Student: An isoleucine on a target loop meets two binder helices at this site. The target is a YbjN domain-containing protein from Schaalia, and the design is a 91-residue minibinder.

Target: MWFRKKADAAEVTMPVTLDRLEEAMKRKEWSYERHENYLSSIFESFGTVIELGSENRFFSVYVWSSAYYDDGSRFDEALAWAEQWNENTIFGTARPYVDDDGDLMMRVDTSMLTLSGLSDEQLDEFLDIAIACGVQAVDAYVKDLGIEEKRRSESDD

Starting binder: SIKERFEKEFNRLKRHLIEFIEKFGKDYGLDVEEIIKEISDSKDAEELNKIAIEVNKIVNSSDKKITPEEFEIYTLGAKVEILIEEEKKYS

In silico complex, binder last:
Amino acid sequence: MWFRKKADAAEVTMPVTLDRLEEAMKRKEWSYERHENYLSSIFESFGTVIELGSENRFFSVYVWSSAYYDDGSRFDEALAWAEQWNENTIFGTARPYVDDDGDLMMRVDTSMLTLSGLSDEQLDEFLDIAIACGVQAVDAYVKDLGIEEKRRSESDD
Amino acid sequence: SIKERFEKEFNRLKRHLIEFIEKFGKDYGLDVEEIIKEISDSKDAEELNKIAIEVNKIVNSSDKKITPEEFEIYTLGAKVEILIEEEKKYS
Repeated sequence: MWFRKKADAAEVTMPVTLDRLEEAMKRKEWSYERHENYLSSIFESFGTVIELGSENRFFSVYVWSSAYYDDGSRFDEALAWAEQWNENTIFGTARPYVDDDGDLMMRVDTSMLTLSGLSDEQLDEFLDIAIACGVQAVDAYVKDLGIEEKRRSESDD
Repeated sequence: SIKERFEKEFNRLKRHLIEFIEKFGKDYGLDVEEIIKEISDSKDAEELNKIAIEVNKIVNSSDKKITPEEFEIYTLGAKVEILIEEEKKYS
């Protein structure tokens, strides 16, 4: 007469920590460097940083393209692009900046609220989506502004 | 101005949360009209945050398999938190 409860409610959620983000990178077989309070990775066409927000209430994935302008002369154009993108897109927030070398860069931040915790399956999915959204945004920036052919230095300085 | 940028972001996040409720609220058993009124009446990021957190809790505790589009709610929740942090730094 009485039906059983759903068995799939057995997924265990736990607070998201930097260690758990690192374990997710390992499960995905992605290369990375572990730092005290963030992870970093460099891929062929983009770089990324993953870190926890204040009090571990969310985590953020920062993505930037390897393609760049070699000075800040087009900053206003990049800012206008970012403002239009941000108005129309909730996934990712685009921010232009001029780095220490004077190069105009575009960074896209995707943040995901984690509440009291996520399962490993949720964490893996959240991380996939955050990176994919960031990559899609920087690719759109590069295409829309015609920023082909120049690439960011791979130096981490 | 920085205050105008904060107000623009607040209104943008409010609009997106309303759109989320319009699209998906019934799937989670929410009283769509009541929640939209509460969102609309929010006067600042702190009030909006209380609602965004409650919606996130309901979505995250649901047996429903979340779709890719519905992941917006987690990003919305994080962005409201970030807006609050940025406003505090400016003041």

How do they fit together?

Tutor: Every structure and binding effect here is predicted, and none is measured. That isoleucine, Ile90, touches binder helices 1 and 4. Helix 4 also lies across the target's Phe91, Met112 and Phe58, while helix 3 meets its Leu113 and Leu115. Each variant is compared with the working design, the best so far.

Student: Binder Arg12 touches target Asn86 and Glu87, while binder Glu86 has no steady contact. What do R12Y and E86D do?

Tutor: The variant ranks about the same, so neither is kept. Tyr12 retains a hydrogen bond to the target's Asn86 backbone, adds one to Thr89's backbone and touches Ile90, perhaps offsetting the lost Glu87 contact. Binder Asp86 finds no partner.

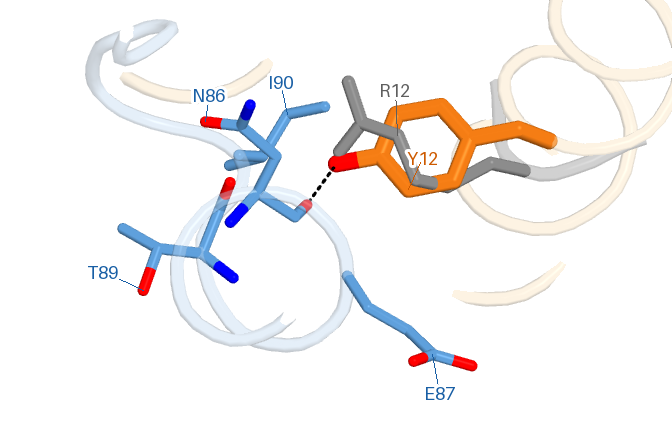
R12Y near target Asn86, Glu87, Thr89 and Ile90, with the old side chain gray, the new one orange and target residues blue. Each close-up shows one of several predicted models, with close polar atoms joined by dashes; the text follows the consensus of the predictions, so the two can differ.

Student: Binder Arg15, on helix 1, forms a salt bridge with target Glu87. What about R15T?

Tutor: Predicted binding is essentially unchanged, and arginine stays. Thr15 makes no steady contact, suggesting that this bridge contributes little.

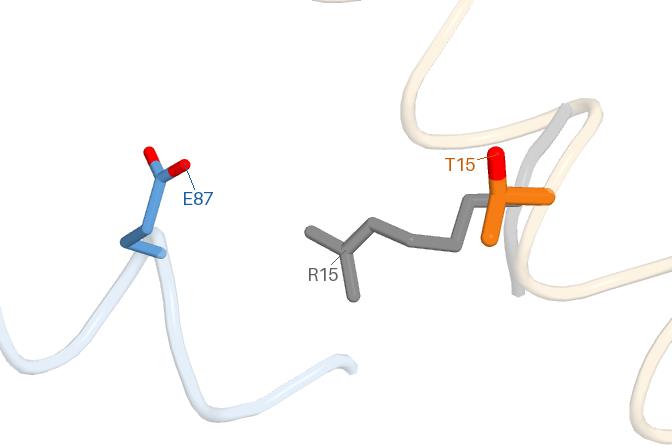
R15T beside target Glu87.

Student: On helix 4, Tyr74 rests against target Met112 and Phe126, and Glu85 grazes target Ser54 and Phe58. How do Y74F and E85T fare?

Tutor: They rank about level with the working design and are dropped. Phe74 loses that packing but keeps a backbone hydrogen bond to target Leu113, which binder Glu81 now touches, possibly compensating. Thr85 has no lasting contact.

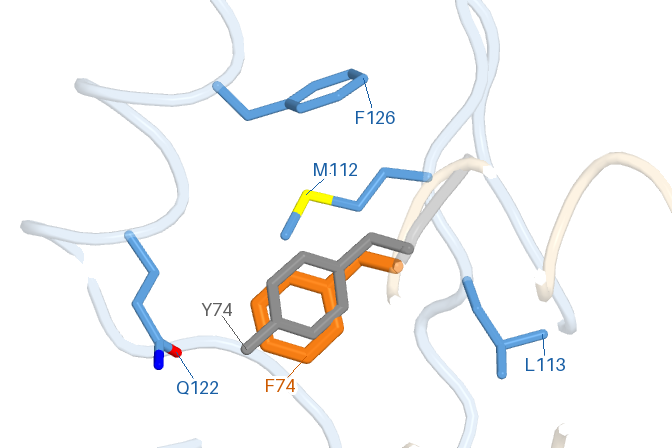
Y74F among target Met112, Leu113, Gln122 and Phe126.

Student: Phe71, also on helix 4, sits among target Phe91, Met112, Glu125, Phe126 and Ile129. What happens with F71Y?

Tutor: It ranks better and becomes the working design. Tyr71 keeps those neighbors and hydrogen-bonds to target Glu125, so its hydroxyl plausibly suits the polar rim of this hydrophobic patch. Other contacts shift too: binder Lys8 and Arg12 gain salt bridges, while Arg12 and Lys79 lose hydrogen bonds.

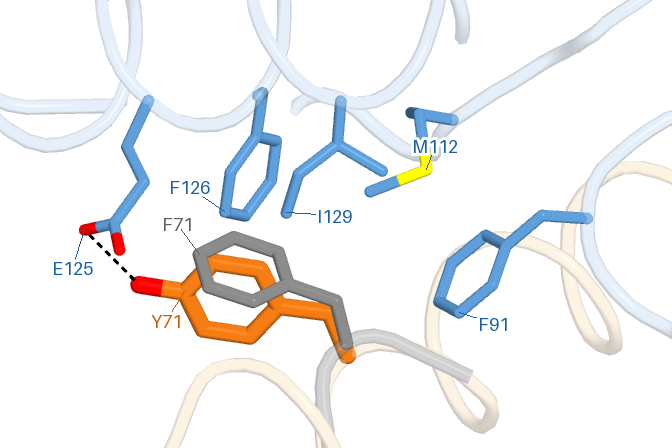
F71Y among target Phe91, Met112, Glu125, Phe126 and Ile129.

Student: Binder Arg15 still pairs with target Glu87, and Tyr74 now leans on target Leu115 and Phe126. What follows from R15F with Y74E?

Tutor: The modelled interaction gets much weaker, and both are discarded. Phe15 loses the bridge. Glu74 keeps the backbone bond but lies against target Met112 and Phe126. Placing a charge among hydrophobic residues is the likelier cost, since R15T is tolerated, though neither substitution is isolated.

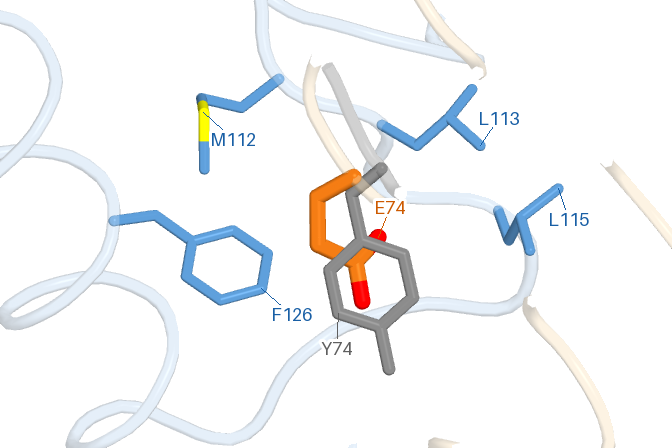
Y74E near target Met112, Leu113, Leu115 and Phe126.

Student: Binder Ala78 nestles against target Phe58, Ser111, Met112 and Leu113. Suppose A78Y comes with R15Y, again replacing Glu87's partner?

Tutor: That variant underperforms heavily in silico and is set aside. Tyr15 has no steady contact, Tyr78 loses target Met112, and binder Arg12 loses its bridge. A large ring probably fits poorly where the helix lies so close to the target's strands, although the blame cannot be apportioned.

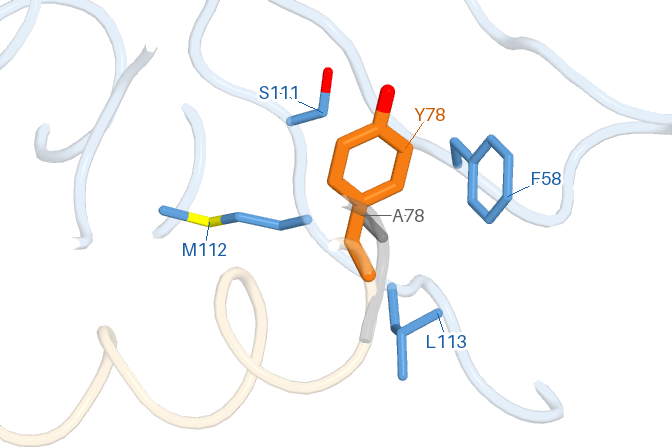
A78Y against target Phe58, Ser111, Met112 and Leu113.

Student: Binder Glu86 now forms a salt bridge with target Arg95. What does E86L do?

Tutor: It is computed to be roughly neutral and is not adopted. Leucine only brushes that arginine, so the bridge appears dispensable.

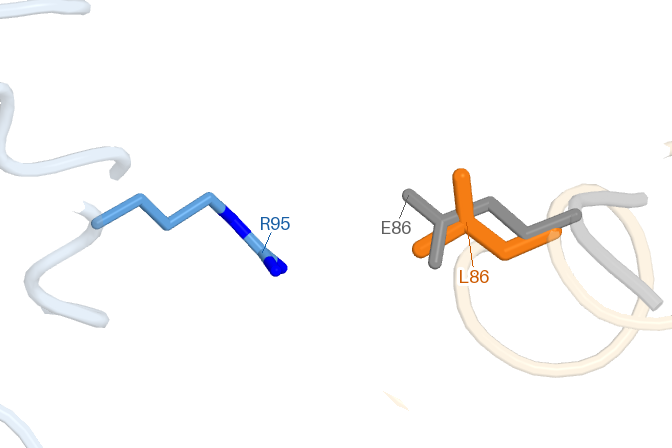
E86L beside target Arg95.

Student: Binder His16 touches target Ile90 and bonds to Glu87's backbone, while binder Glu72 lies on target Ile90 and Phe91. What about H16W with E72K?

Tutor: The pair is predicted to boost binding, and both enter the working design. Trp16 spreads along target Glu87, Asn88, Thr89 and Ile90, while Lys72 keeps the old neighbors. Binder Lys79 regains its hydrogen bond to target Thr93, and binder Glu85 pairs with target Arg57. Tryptophan's broad ring may cover the loop better, but neither substitution can claim the credit alone.

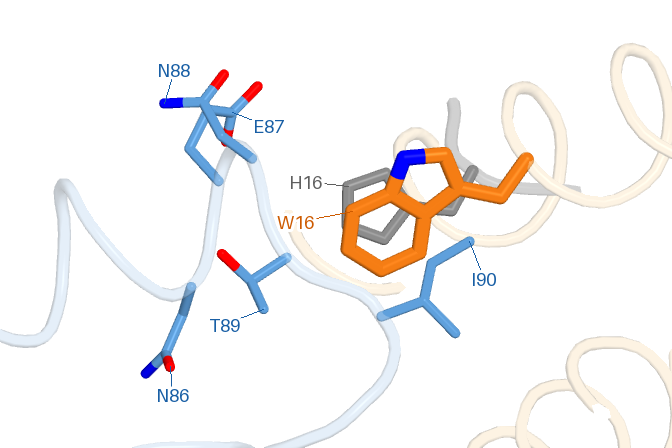
H16W along target Asn86 through Ile90.

Student: Asn56, on helix 3, touches target Leu113 and Leu115. Binder Glu81 touches target Phe58 and forms a salt bridge with Arg57. How do N56Y and E81R fare?

Tutor: They rank far worse and are left behind. Tyr56 meets the same leucines, but Arg81 puts a positive charge beside target Arg57. Repulsion is a likely cause, though tyrosine's bulk could contribute.

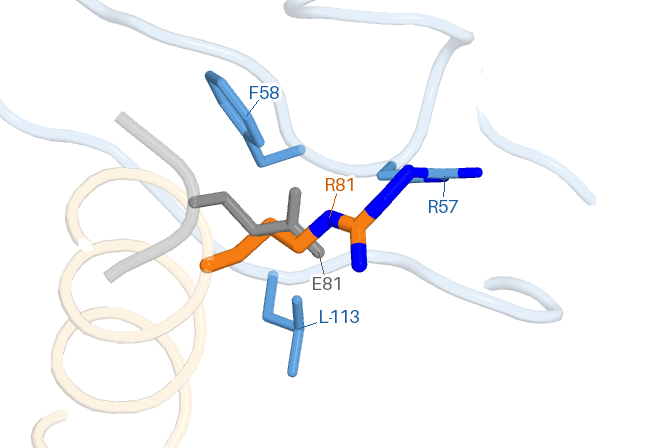
E81R near target Arg57, Phe58 and Leu113.

Student: Binder Ile53 only skims target Leu113. What if I53M accompanies E81Q, which replaces that same partner of Arg57?

Tutor: This is computed to be unfavorable, so the working design stands. Met53 settles against target Leu113, while Gln81 still touches Arg57 but loses the bridge and the Phe58 contact. Those losses may outweigh the added packing, although methionine's own effect is unknown.

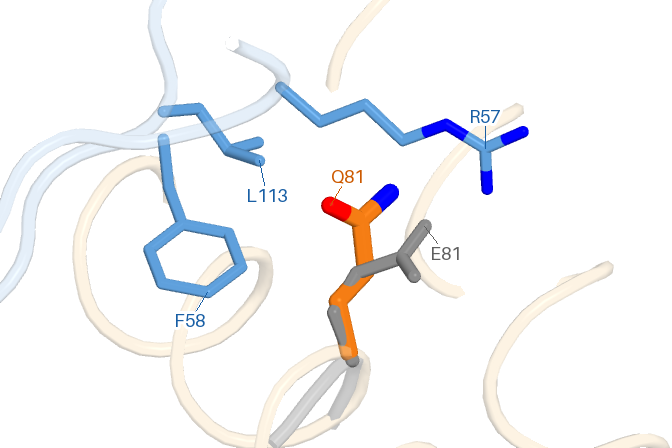
E81Q near target Arg57, Phe58 and Leu113.

Student: Binder Leu30 is in a loop without steady target contact, and Lys72 lies on target Ile90 and Phe91. What about L30M and K72Q?

Tutor: The ranking hardly moves, and neither is retained. Met30 remains off the interface, and Gln72 keeps the same neighbors, suggesting that position 72 needs no positive charge.

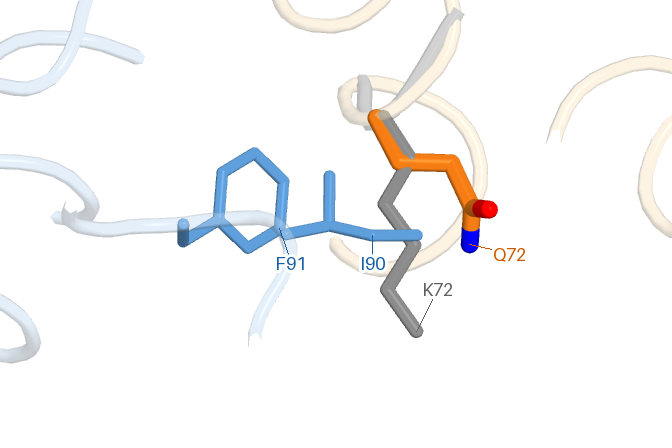
K72Q beside target Ile90 and Phe91.

Student: Binder Arg12 currently forms a salt bridge with target Glu87. What does R12H change?

Tutor: The modelled interaction stays about as strong, and arginine remains. His12 still touches Glu87. The bridges from binder positions 12 and 15 disappear while binder Lys8 forms one, so this glutamate seems able to swap partners.

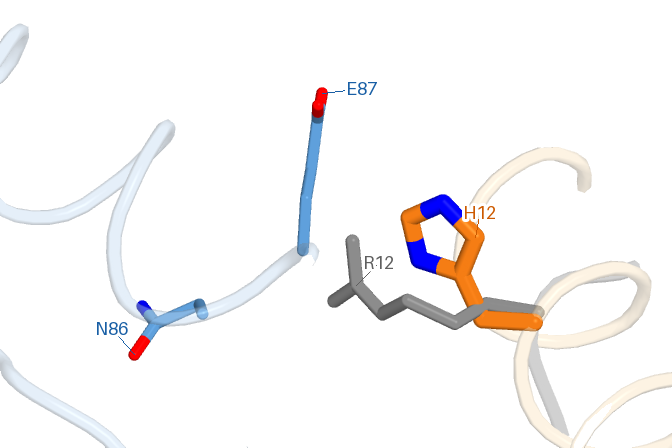
R12H near target Asn86 and Glu87.

Student: With binder Asn56 on target Leu113 and Leu115, and Lys72 on target Ile90 and Phe91, how do N56H and K72L perform?

Tutor: Together they are predicted to diminish binding and are not kept. Both new residues retain those neighbors. Binder Asn60 loses target Leu115 and a hydrogen bond to Gly117's backbone, which may matter, but other contacts form, so the explanation is unclear.

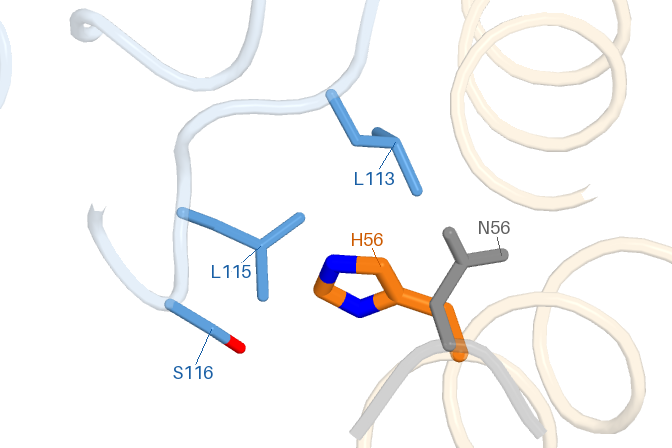
N56H near target Leu113, Leu115 and Ser116.

Student: Binder Tyr71 now touches target Met112, Gln122, Glu125 and Ile129. Tyr74 touches target Met112 and Leu115 and hydrogen-bonds to Gln122. What of Y71Q with Y74I?

Tutor: The variant ranks worse, so both tyrosines stay. Gln71 touches only target Phe126 and Ile129. Ile74 has hydrophobic neighbors but loses the hydrogen bonds to target Gln122 and the Leu113 backbone, and binder Asn60 loses its own. Reduced aromatic packing and lost hydrogen bonding could both contribute.

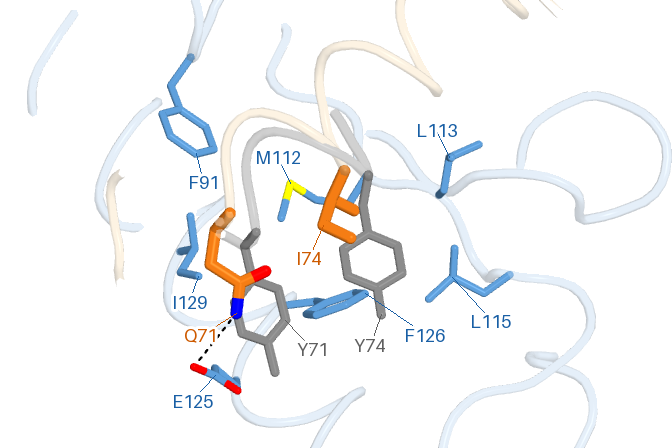
Y74I and Y71Q near target Met112, Leu113, Leu115, Glu125, Phe126 and Ile129.

Student: What does E86D do alone, given binder Glu86's bridge to target Arg95?

Tutor: It performs about equally in silico and is not carried forward. The shorter aspartate loses steady contact, which, as with E86L, suggests a minor role for this bridge.

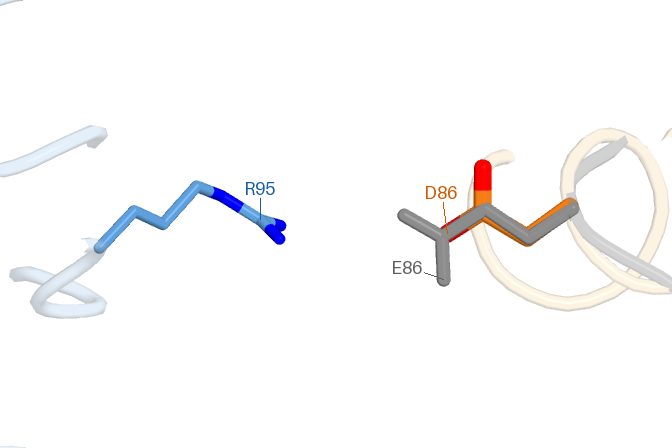
E86D beside target Arg95.

Student: And E81R alone, where binder Glu81 meets target Arg57 and Phe58?

Tutor: It is computed to be strongly unfavorable, and glutamate stays. Arg81 keeps both neighbors and even pairs with target Glu55, but sits close to the positive Arg57, which also loses its bridge to binder Glu85. This substitution suffices for a large penalty, probably because repulsion replaces attraction.

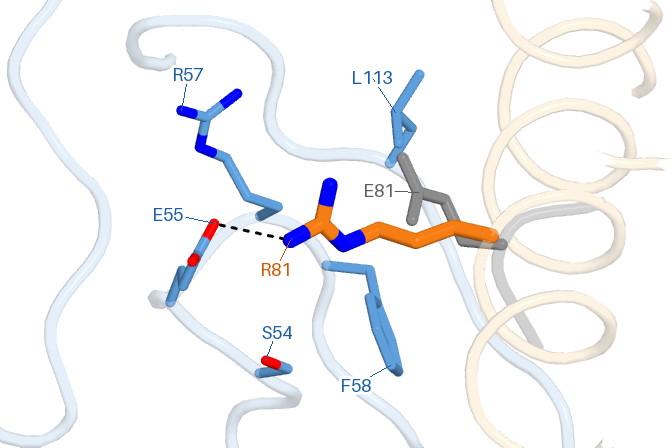
E81R among target Ser54, Glu55, Arg57, Phe58 and Leu113.

Student: Which design comes out best overall?

Tutor: The one carrying F71Y, H16W and E72K. It ranks far better than the start, and its interface is predicted with confidence.

Final binder: SIKERFEKEFNRLKRWLIEFIEKFGKDYGLDVEEIIKEISDSKDAEELNKIAIEVNKIVNSSDKKITPEEYKIYTLGAKVEILIEEEKKYS

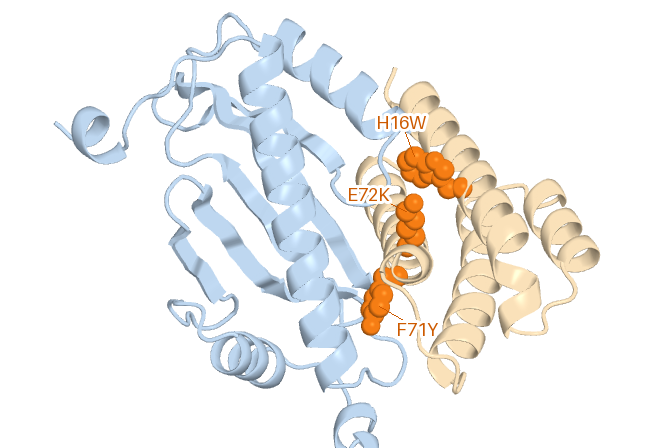
The final complex, with the target pale blue, the binder pale orange and the side chains changed by H16W, F71Y and E72K as orange spheres.

Student: So what does this target want from a binder?

Tutor: The predictions favor a helix laid across its hydrophobic surface, with polar groups matched at the edges. On the binder, that means Tyr71 and Tyr74 near target Met112 and Gln122, a small residue at 78 against the strands, and glutamate at 81 facing target Arg57. They also favor Trp16 over the target's Ile90 loop, accompanied by lysine or glutamine at 72. Hydrogen bonds from binder Asn60, Thr75 and Lys79 complete the modelled interface, though no variant substitutes them.

Binder positions 12, 15 and 86 look more forgiving, since each can lose its salt bridge at little predicted cost. The clearest thing to avoid is positive charge at 81. Paired substitutions also argue against an acid at 74, a bulky ring at 78, larger rings at 56, and giving up the aromatic side chains at both 71 and 74.